# Minibinder design against a bacterial LytTR family regulator

The target is a bacterial transcriptional regulator of the LytTR family, and the sequence used may cover just one domain.

Target sequence: MHSQYCTSGKIPGKVFIKDGERCWIVNPDEIFLLESERNYSRVYFQNNKPLVYKSLIAVEGRIDPSKFVRVNRRQIINLDFIKSTRMSPDSSMILILQNGATVEVSRRNVQRLKSVLSF

The site spans strands, loops and short helical stretches and is rich in arginine. The starting design is a helical, 90-residue minibinder.

Starting sequence: MSRRERFWRRLARQFELFENDPEARRRFYRLRRRVLRSPARTRRERRLRELFRESDDPNQFLDDFAYYAREGDEEIIDVFELFVRLLRRQ

Computed backbone of the complex, before any changes:
């Protein structure tokens, strides 16, 4: 039986994510949420949520800005995974993702997100 | 060099310091403790205090500056300058 090490390599259209001894080769389009967690960013795809040692601003520079939007200080979402939205009385916005998770869009990001989502 | 260019360069340098220098991280925690225990007397001091209240991790704290600066918040640059000045005294 041969154990596979995750090494730095280039596979077109894929992202290597290493978390301890575990390694994933991920299609970025499958990532639905990125979340700041102390000195790491948590990457959500399918049923996995590994941590990468990169700040959220650093991760933001490596993903497709036409598909991902920073919605608050701690979270970036994949637009393709938004199921529905609703407005709060305080002019913030709540996103409901395909997996049922909810994400609050901070007031300063609401206008930009509406622009991205509207016709 | 413009004011915004200086901000981004210093921010990147501060990320590097927190990654590579344990004493830099200890200065962060000492400053955070002092700021949270002291009254904030100016608008910039109140903003800095709120940023410390919202994050207890040096890297996440710096990411907050990046976030607000990228969204066009010019005051955040002044708050960052205050932060760096106070950090040097720790």
């Amino acid at each position: 039986m041969h154990s596979q090490y995750c090494t730095s390599g280039k596979i077109p259209g894929k992202v290597f994510i290493k978390d301890g001894e575990r390694c994933w080769i991920v299609n970025p389009d499958e990532i639905f949420l990125l979340e700041s967690e102390r000195n790491y960013s948590r990457v959500y795809f399918q049923n996995n949520k590994p941590l990468v040692y990169k700040s959220l601003i650093a991760v933001e520079g490596r993903i497709d800005p036409s598909k991902f939007v920073r919605v608050n200080r701690r979270q970036i979402i994949n637009l393709d995974f938004i199921k529905s939205t609703r407005m709060s009385p305080d002019s913030s916005m709540i996103l409901i993702l395909q997996n049922g998770a909810t994400v609050e869009v901070s007031r300063r990001n609401v206008q930009r997100l509406k622009s991205v989502l509207s016709f | 060099m413009s004011r915004r260019e200086r901000f981004w360069r210093r921010l990147a340098r501060q990320f590097e310091l927190f990654e590579n220098d344990p004493e830099a991280r200890r200065r962060f925690y000492r400053l955070r403790r002092r700021v949270l225990r002291s009254p904030a007397r100016t608008r910039r001091e109140r903003r800095l205090r709120e940023l410390f209240r919202e994050s207890d991790d040096p890297n996440q704290f710096l990411d907050d500056f990046a976030y607000y600066a990228r969204e066009g918040d010019e005051e955040i640059i002044d708050v960052f300058e205050l932060f760096v000045r106070l950090l040097r005294r720790q």

All structures and binding outcomes here come from computation, not experiment.

The binder's fourth helix lies across target Ile57, Arg70, Arg73 and Arg108, while its first and third helices and a loop meet the edges of the site. Each candidate carries mutations in the binder and is compared with the reference, the best design so far.

## 1. L51F/E71D

Binder Leu51 makes no stable target contact, and Glu71 forms a salt bridge with target Arg112. After L51F/E71D, the binder is predicted to hold the target more tightly, and this candidate becomes the reference.

Phe51 also stays off the interface, while Asp71 lies against target Arg108 and pairs with it. The shorter acid may suit this partner, though Phe51 could contribute indirectly.

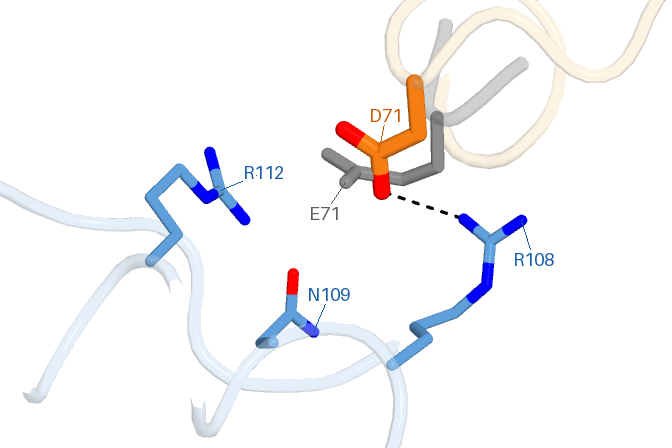
E71D near target Arg108, Asn109 and Arg112, with the old side chain gray, the new one orange and target residues blue. These views use one predicted model apiece and draw its polar contacts as dashes; the text follows the consensus of the predictions, so the two can differ.

## 2. N59I/D63E

Binder Asn59 rests on target Asn39. Asp63 hydrogen-bonds to the backbone of target Ile57 and pairs with target Arg70. The thing to know about N59I/D63E is that it greatly weakens the predicted interaction.

Ile59 still meets target Asn39. Glu63 hydrogen-bonds to target Ser36, Ser55 and the Leu56 and Ile57 backbone, but loses the salt bridge. The longer acid may overshoot a position where aspartate serves both backbone and arginine.

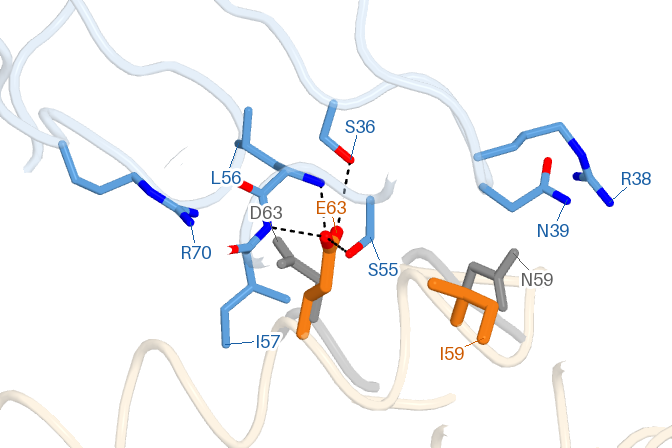
N59I/D63E with target Ser36, Asn39, Ser55, Leu56, Ile57 and Arg70.

## 3. D63E/A69L

Binder Asp63, which links target Ile57 and Arg70, is mutated alongside Ala69, which has no lasting target contact. Placed in the reference, D63E/A69L shifts predicted binding very unfavorably.

No reliable bound structure emerges, so contacts cannot explain the result. Glu63 is suspect because the previous candidate shares it, but Leu69 could also disturb helix packing.

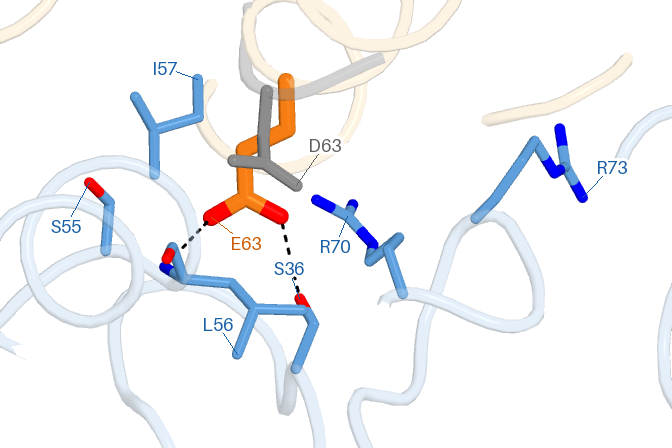
D63E with target Ser36, Ser55, Leu56, Ile57, Arg70 and Arg73.

## 4. A66K/R70K

Binder Ala66 sits against target Ile57. Binder Arg70 pairs with target Glu60 and lies near the like-charged target Arg70. After A66K/R70K, the modelled hold is far looser than the reference's.

The binder's placement is too uncertain to assign contacts. Lys66 may be too long and too positive for this spot, and Lys70 may replace arginine poorly.

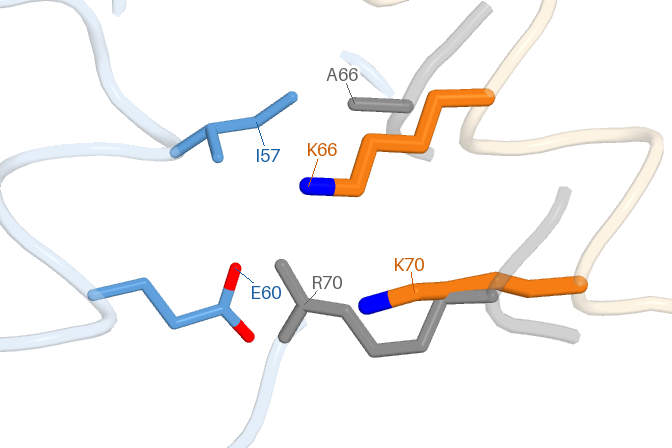
A66K/R70K with target Ile57 and Glu60.

## 5. F15Y/N20Q/E54W

Binder Phe15 covers target Ser55 and Ile57, and Asn20 is off the interface. Glu54 pairs with target Arg73 and hydrogen-bonds through its backbone to target Arg74. These mutations sharply weaken the computed interaction.

Tyr15 retains only target Ser55, and Gln20 finds no partner. Trp54 leans on target Arg73 without either polar bond, and binder Asp63 loses its hydrogen bond and salt bridge. Removing an acid from this basic patch plausibly accounts for part of the drop.

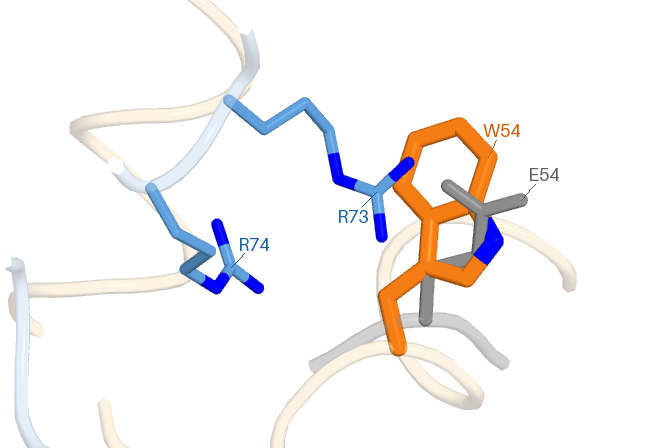
E54W with target Arg73 and Arg74.

## 6. R70Q/D71E

Binder Arg70 and Asp71 form salt bridges with target Glu60 and Arg108, respectively. In the reference, R70Q/D71E shifts predicted binding unfavorably.

Glu71 keeps its pairing, but Gln70 only grazes the target. Losing the bridge to target Glu60 is the likelier cause, apparently outweighing any relief of repulsion from target Arg70.

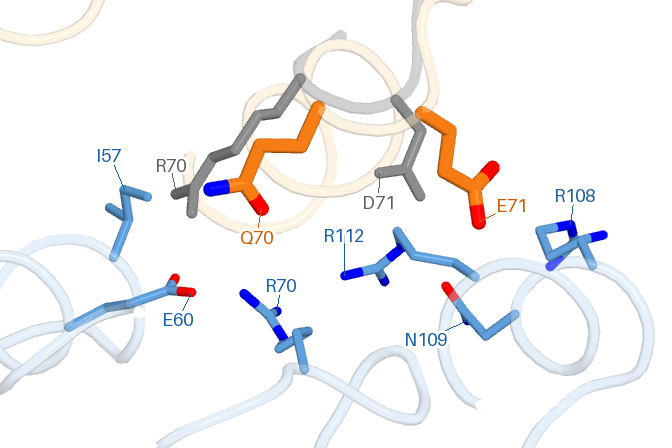
R70Q/D71E with target Ile57, Glu60, Arg70 and Arg108.

## 7. E16D/D64N/Y67F

Binder Glu16 has no persistent partner, while Asp64 pairs with target Arg73 and Arg74. Tyr67 nestles among target Arg70, Asn72, Arg73 and Arg108 and hydrogen-bonds to target Ser106 and Asn109. After these mutations, the binder is expected to hold on far more loosely.

The model gives no dependable complex. Although side-chain shapes change little, Asn64 lacks the charge and Phe67 lacks the hydroxyl, and either loss could be decisive.

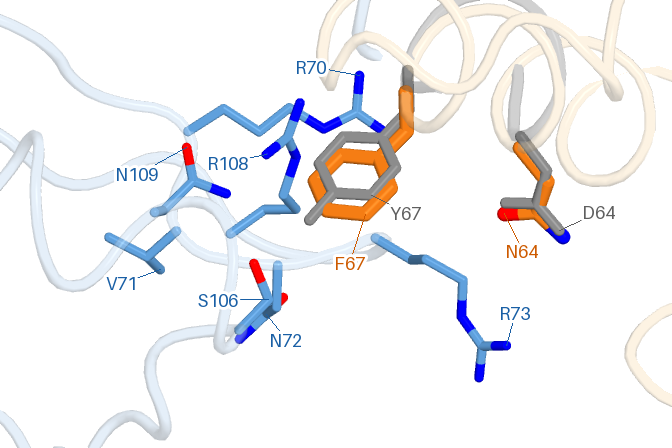
D64N/Y67F with target Arg70, Asn72, Arg73, Ser106, Arg108 and Asn109.

## 8. E16I/D57Y/D63L

Binder Glu16 is off the interface, Asp57 touches target Arg38, and Asp63 bonds to target Ile57 and Arg70. E16I/D57Y/D63L greatly weakens the predicted interaction.

The binding mode is unresolved. Leucine can supply neither of Asp63's polar bonds, and removing three acids probably reduces attraction to the basic site.

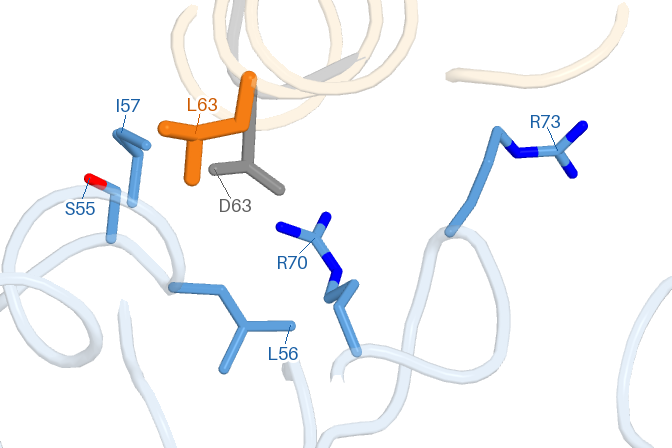
D63L, overlaid on the reference's pose, with target Ser55, Leu56, Ile57, Arg70 and Arg73.

## 9. E16L/D57L/D71F

Binder Glu16 again has no partner, Asp57 lies against target Arg38, and Asp71 pairs with target Arg108. Introducing E16L/D57L/D71F moves computed binding in an unfavorable direction.

Leu16 stays clear of the target and Leu57 still meets target Arg38. Phe71 rests on target Arg108 and Asn109, packing that probably does not repay the lost salt bridge. Binder Glu54 also loses its backbone bond to target Arg74.

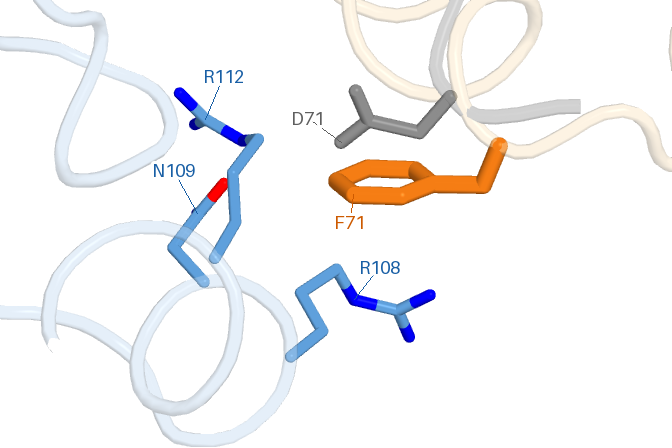
D71F with target Arg108, Asn109 and Arg112.

## 10. N59L

Binder Asn59, early in the fourth helix, contacts target Asn39. After N59L, the binder is predicted to grip the target more tightly, and the mutation joins the reference.

Leu59 keeps that contact, adds a backbone hydrogen bond to target Asn39 and reaches target Tyr53. This lone mutation earns the credit, even though binder Asp56 loses its salt bridge to target Arg38. Nonpolar packing against the tyrosine ring is a likely reason.

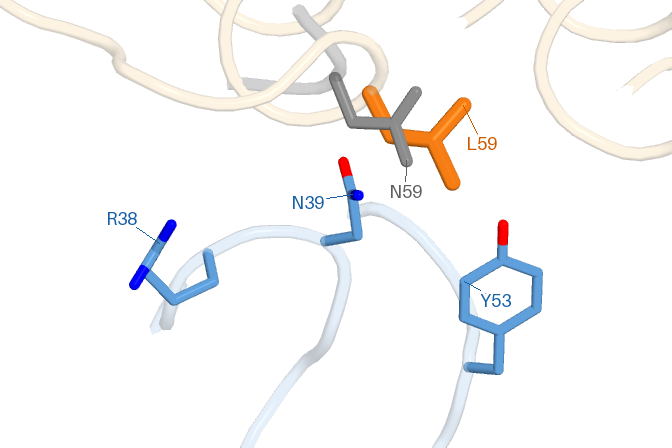
N59L with target Arg38, Asn39 and Tyr53.

## 11. F15L/D57G

Binder Phe15 lies on target Ser55 and Ile57. Asp57 now touches target Arg38 and Asn39 and pairs with the arginine. F15L/D57G strengthens the modelled interaction and is carried forward.

Both new residues only brush the target, but binder Glu19 gains a salt bridge to target Lys54, and binder Asp56 settles against target Arg38. Smaller side chains and a more flexible loop may let these neighbours fit better.

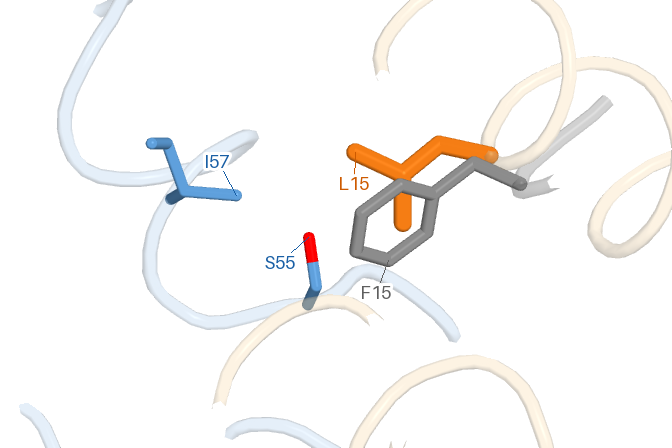
F15L with target Ser55 and Ile57.

## 12. E54D/A66R/R70K

Binder Glu54 engages target Arg73 and Arg74, Ala66 touches target Ile57, and binder Arg70 pairs with target Glu60. Added to the reference, these mutations shift predicted binding very unfavorably.

Asp54 preserves its bonds. Arg66 takes over target Glu60 but approaches the positive target Arg70, Lys70 loses contact, and binder Glu19 releases target Lys54. Together with candidate 4, this casts suspicion on positions 66 and 70 without separating them.

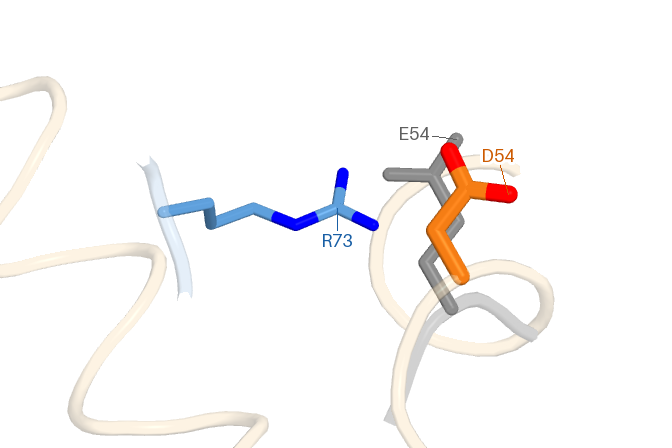
E54D with target Arg73.

## 13. L15R/Y67W/D71E

Binder Leu15 skims target Ser55 and Ile57, Tyr67 hydrogen-bonds to target Ser106 and Asn109, and Asp71 pairs with target Arg108. After L15R/Y67W/D71E, the expected hold is much looser.

No trustworthy pose is available to explain this. Tryptophan is larger than tyrosine and lacks its hydroxyl, while Arg15 brings positive charge toward a basic surface, so either may be responsible.

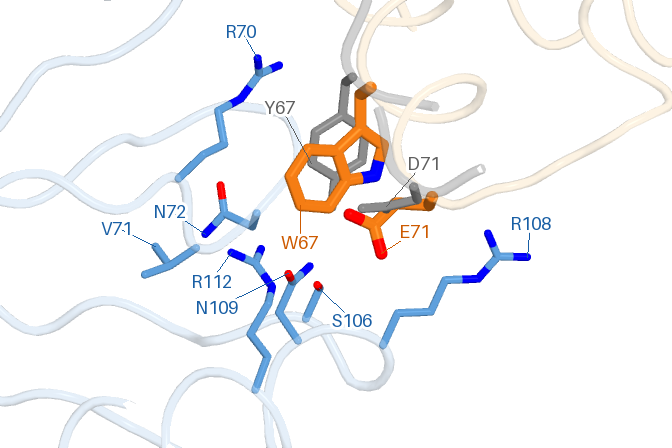
Y67W/D71E with target Arg70, Asn72, Ser106, Arg108, Asn109 and Arg112.

## 14. D63E/A66E

Binder Asp63 touches target Leu56 and bonds to target Ile57 and Arg70, while Ala66 sits on target Ile57. D63E/A66E severely weakens the computed interaction.

Glu63 hydrogen-bonds to target Ser36 and the Leu56 backbone, giving up both of aspartate's bonds. Glu66 picks up target Arg70 but comes close to the negative target Glu60. With opposite target charges nearby, position 66 may suit a long side chain of neither sign.

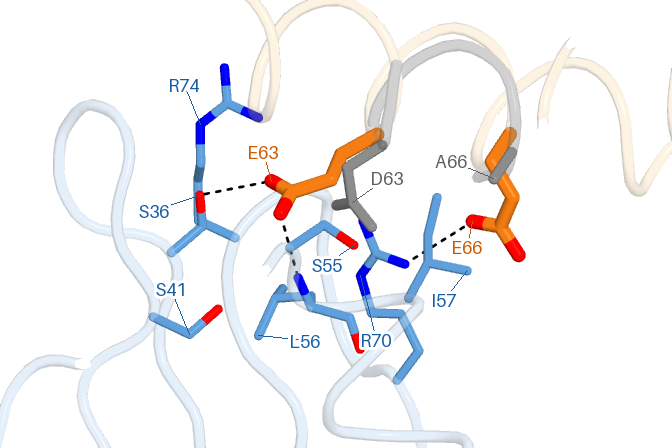
D63E/A66E with target Ser36, Ser55, Leu56, Ile57 and Arg70.

## 15. G57A/D71E

Binder Gly57 makes marginal contact with target Asn39, and Asp71 pairs with target Arg108. G57A/D71E leaves predicted binding about where it was, and the reference is unchanged.

Ala57 meets target Arg38 and Asn39, and binder Asp56 regains its salt bridge to target Arg38. Glu71 drifts to the fringe of the site, and binder Glu54 loses its backbone bond to target Arg74. The gains and losses may cancel.

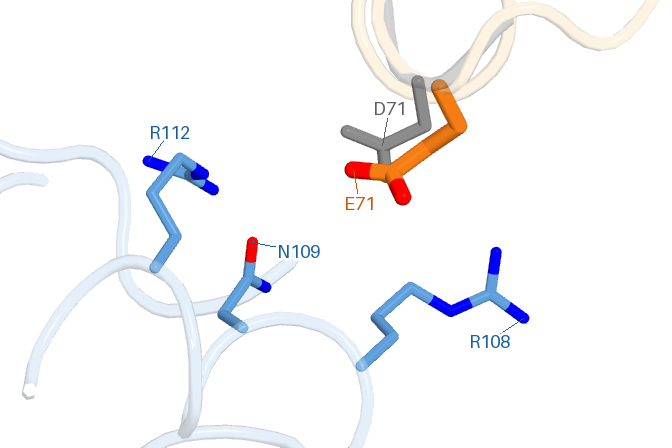
D71E with target Arg108, Asn109 and Arg112.

## 16. Q14L/P22F/A66G

Binder Gln14 and Pro22 lie off the interface, and Ala66 rests on target Ile57. After Q14L/P22F/A66G, the binder is predicted to hold on more tightly, and the candidate becomes the reference.

Leu14 and Phe22 make no stable target contact, and Gly66 scarcely meets target Ile57. Binder Leu15 and Asp63 now press against that isoleucine, and binder Arg25 hydrogen-bonds to target Tyr53. Glycine may allow a closer approach, or Phe22 may reposition the second helix, but no candidate isolates either effect.

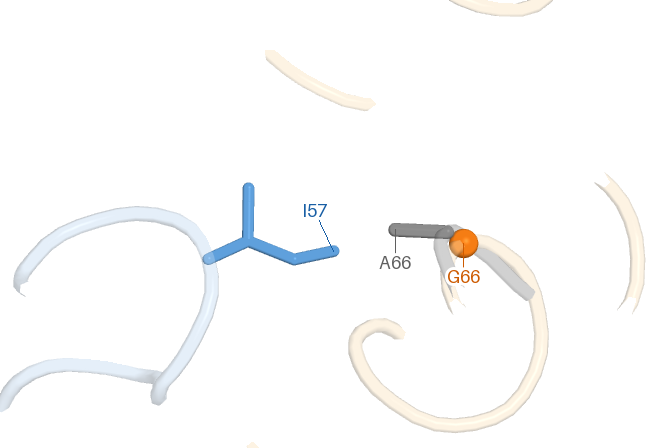
A66G with target Ile57.

## What the predictions favor

Candidate 16 is the best design overall, carrying Q14L/F15L/P22F/L51F/D57G/N59L/A66G/E71D. Its predicted binding is far better than the starting design's, and its interface is modelled with confidence.

Final sequence: MSRRERFWRRLARLLELFENDFEARRRFYRLRRRVLRSPARTRRERRLREFFRESDGPLQFLDDFGYYARDGDEEIIDVFELFVRLLRRQ

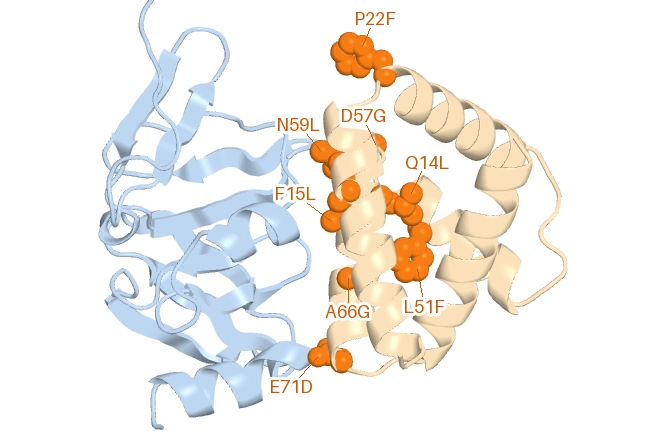
The final complex, with the target pale blue, the binder pale orange and side chains that differ from the start as orange spheres.

The predictions favor well-placed acids facing the target's arginines. Binder Asp63 engages target Arg70 and the Ile57 backbone, Asp64 faces target Arg73 and Arg74, and Glu54 pairs with target Arg73. Binder Asp71 meets target Arg108, although glutamate can be tolerated there. Binder Arg70 supplies the opposite charge for target Glu60.

Binder Tyr67 offers a ring for packing and a hydroxyl for target Ser106 and Asn109. Binder Gln60, which hydrogen-bonds to target Ser36, and Tyr68, which lies on target Arg73 and Arg108, also carry the interface but are untested. The models favor leucine at binder position 59, beside target Tyr53, and are consistent with leucine at 15, glycine or alanine at 57, and a very small residue at 66.

They argue against lengthening binder Asp63, placing long charged residues at 66, replacing Tyr67 or Arg70, and neutralizing the acids at 54, 63, 64 or 71. These warnings rest on combined mutations, and only N59L is tested alone.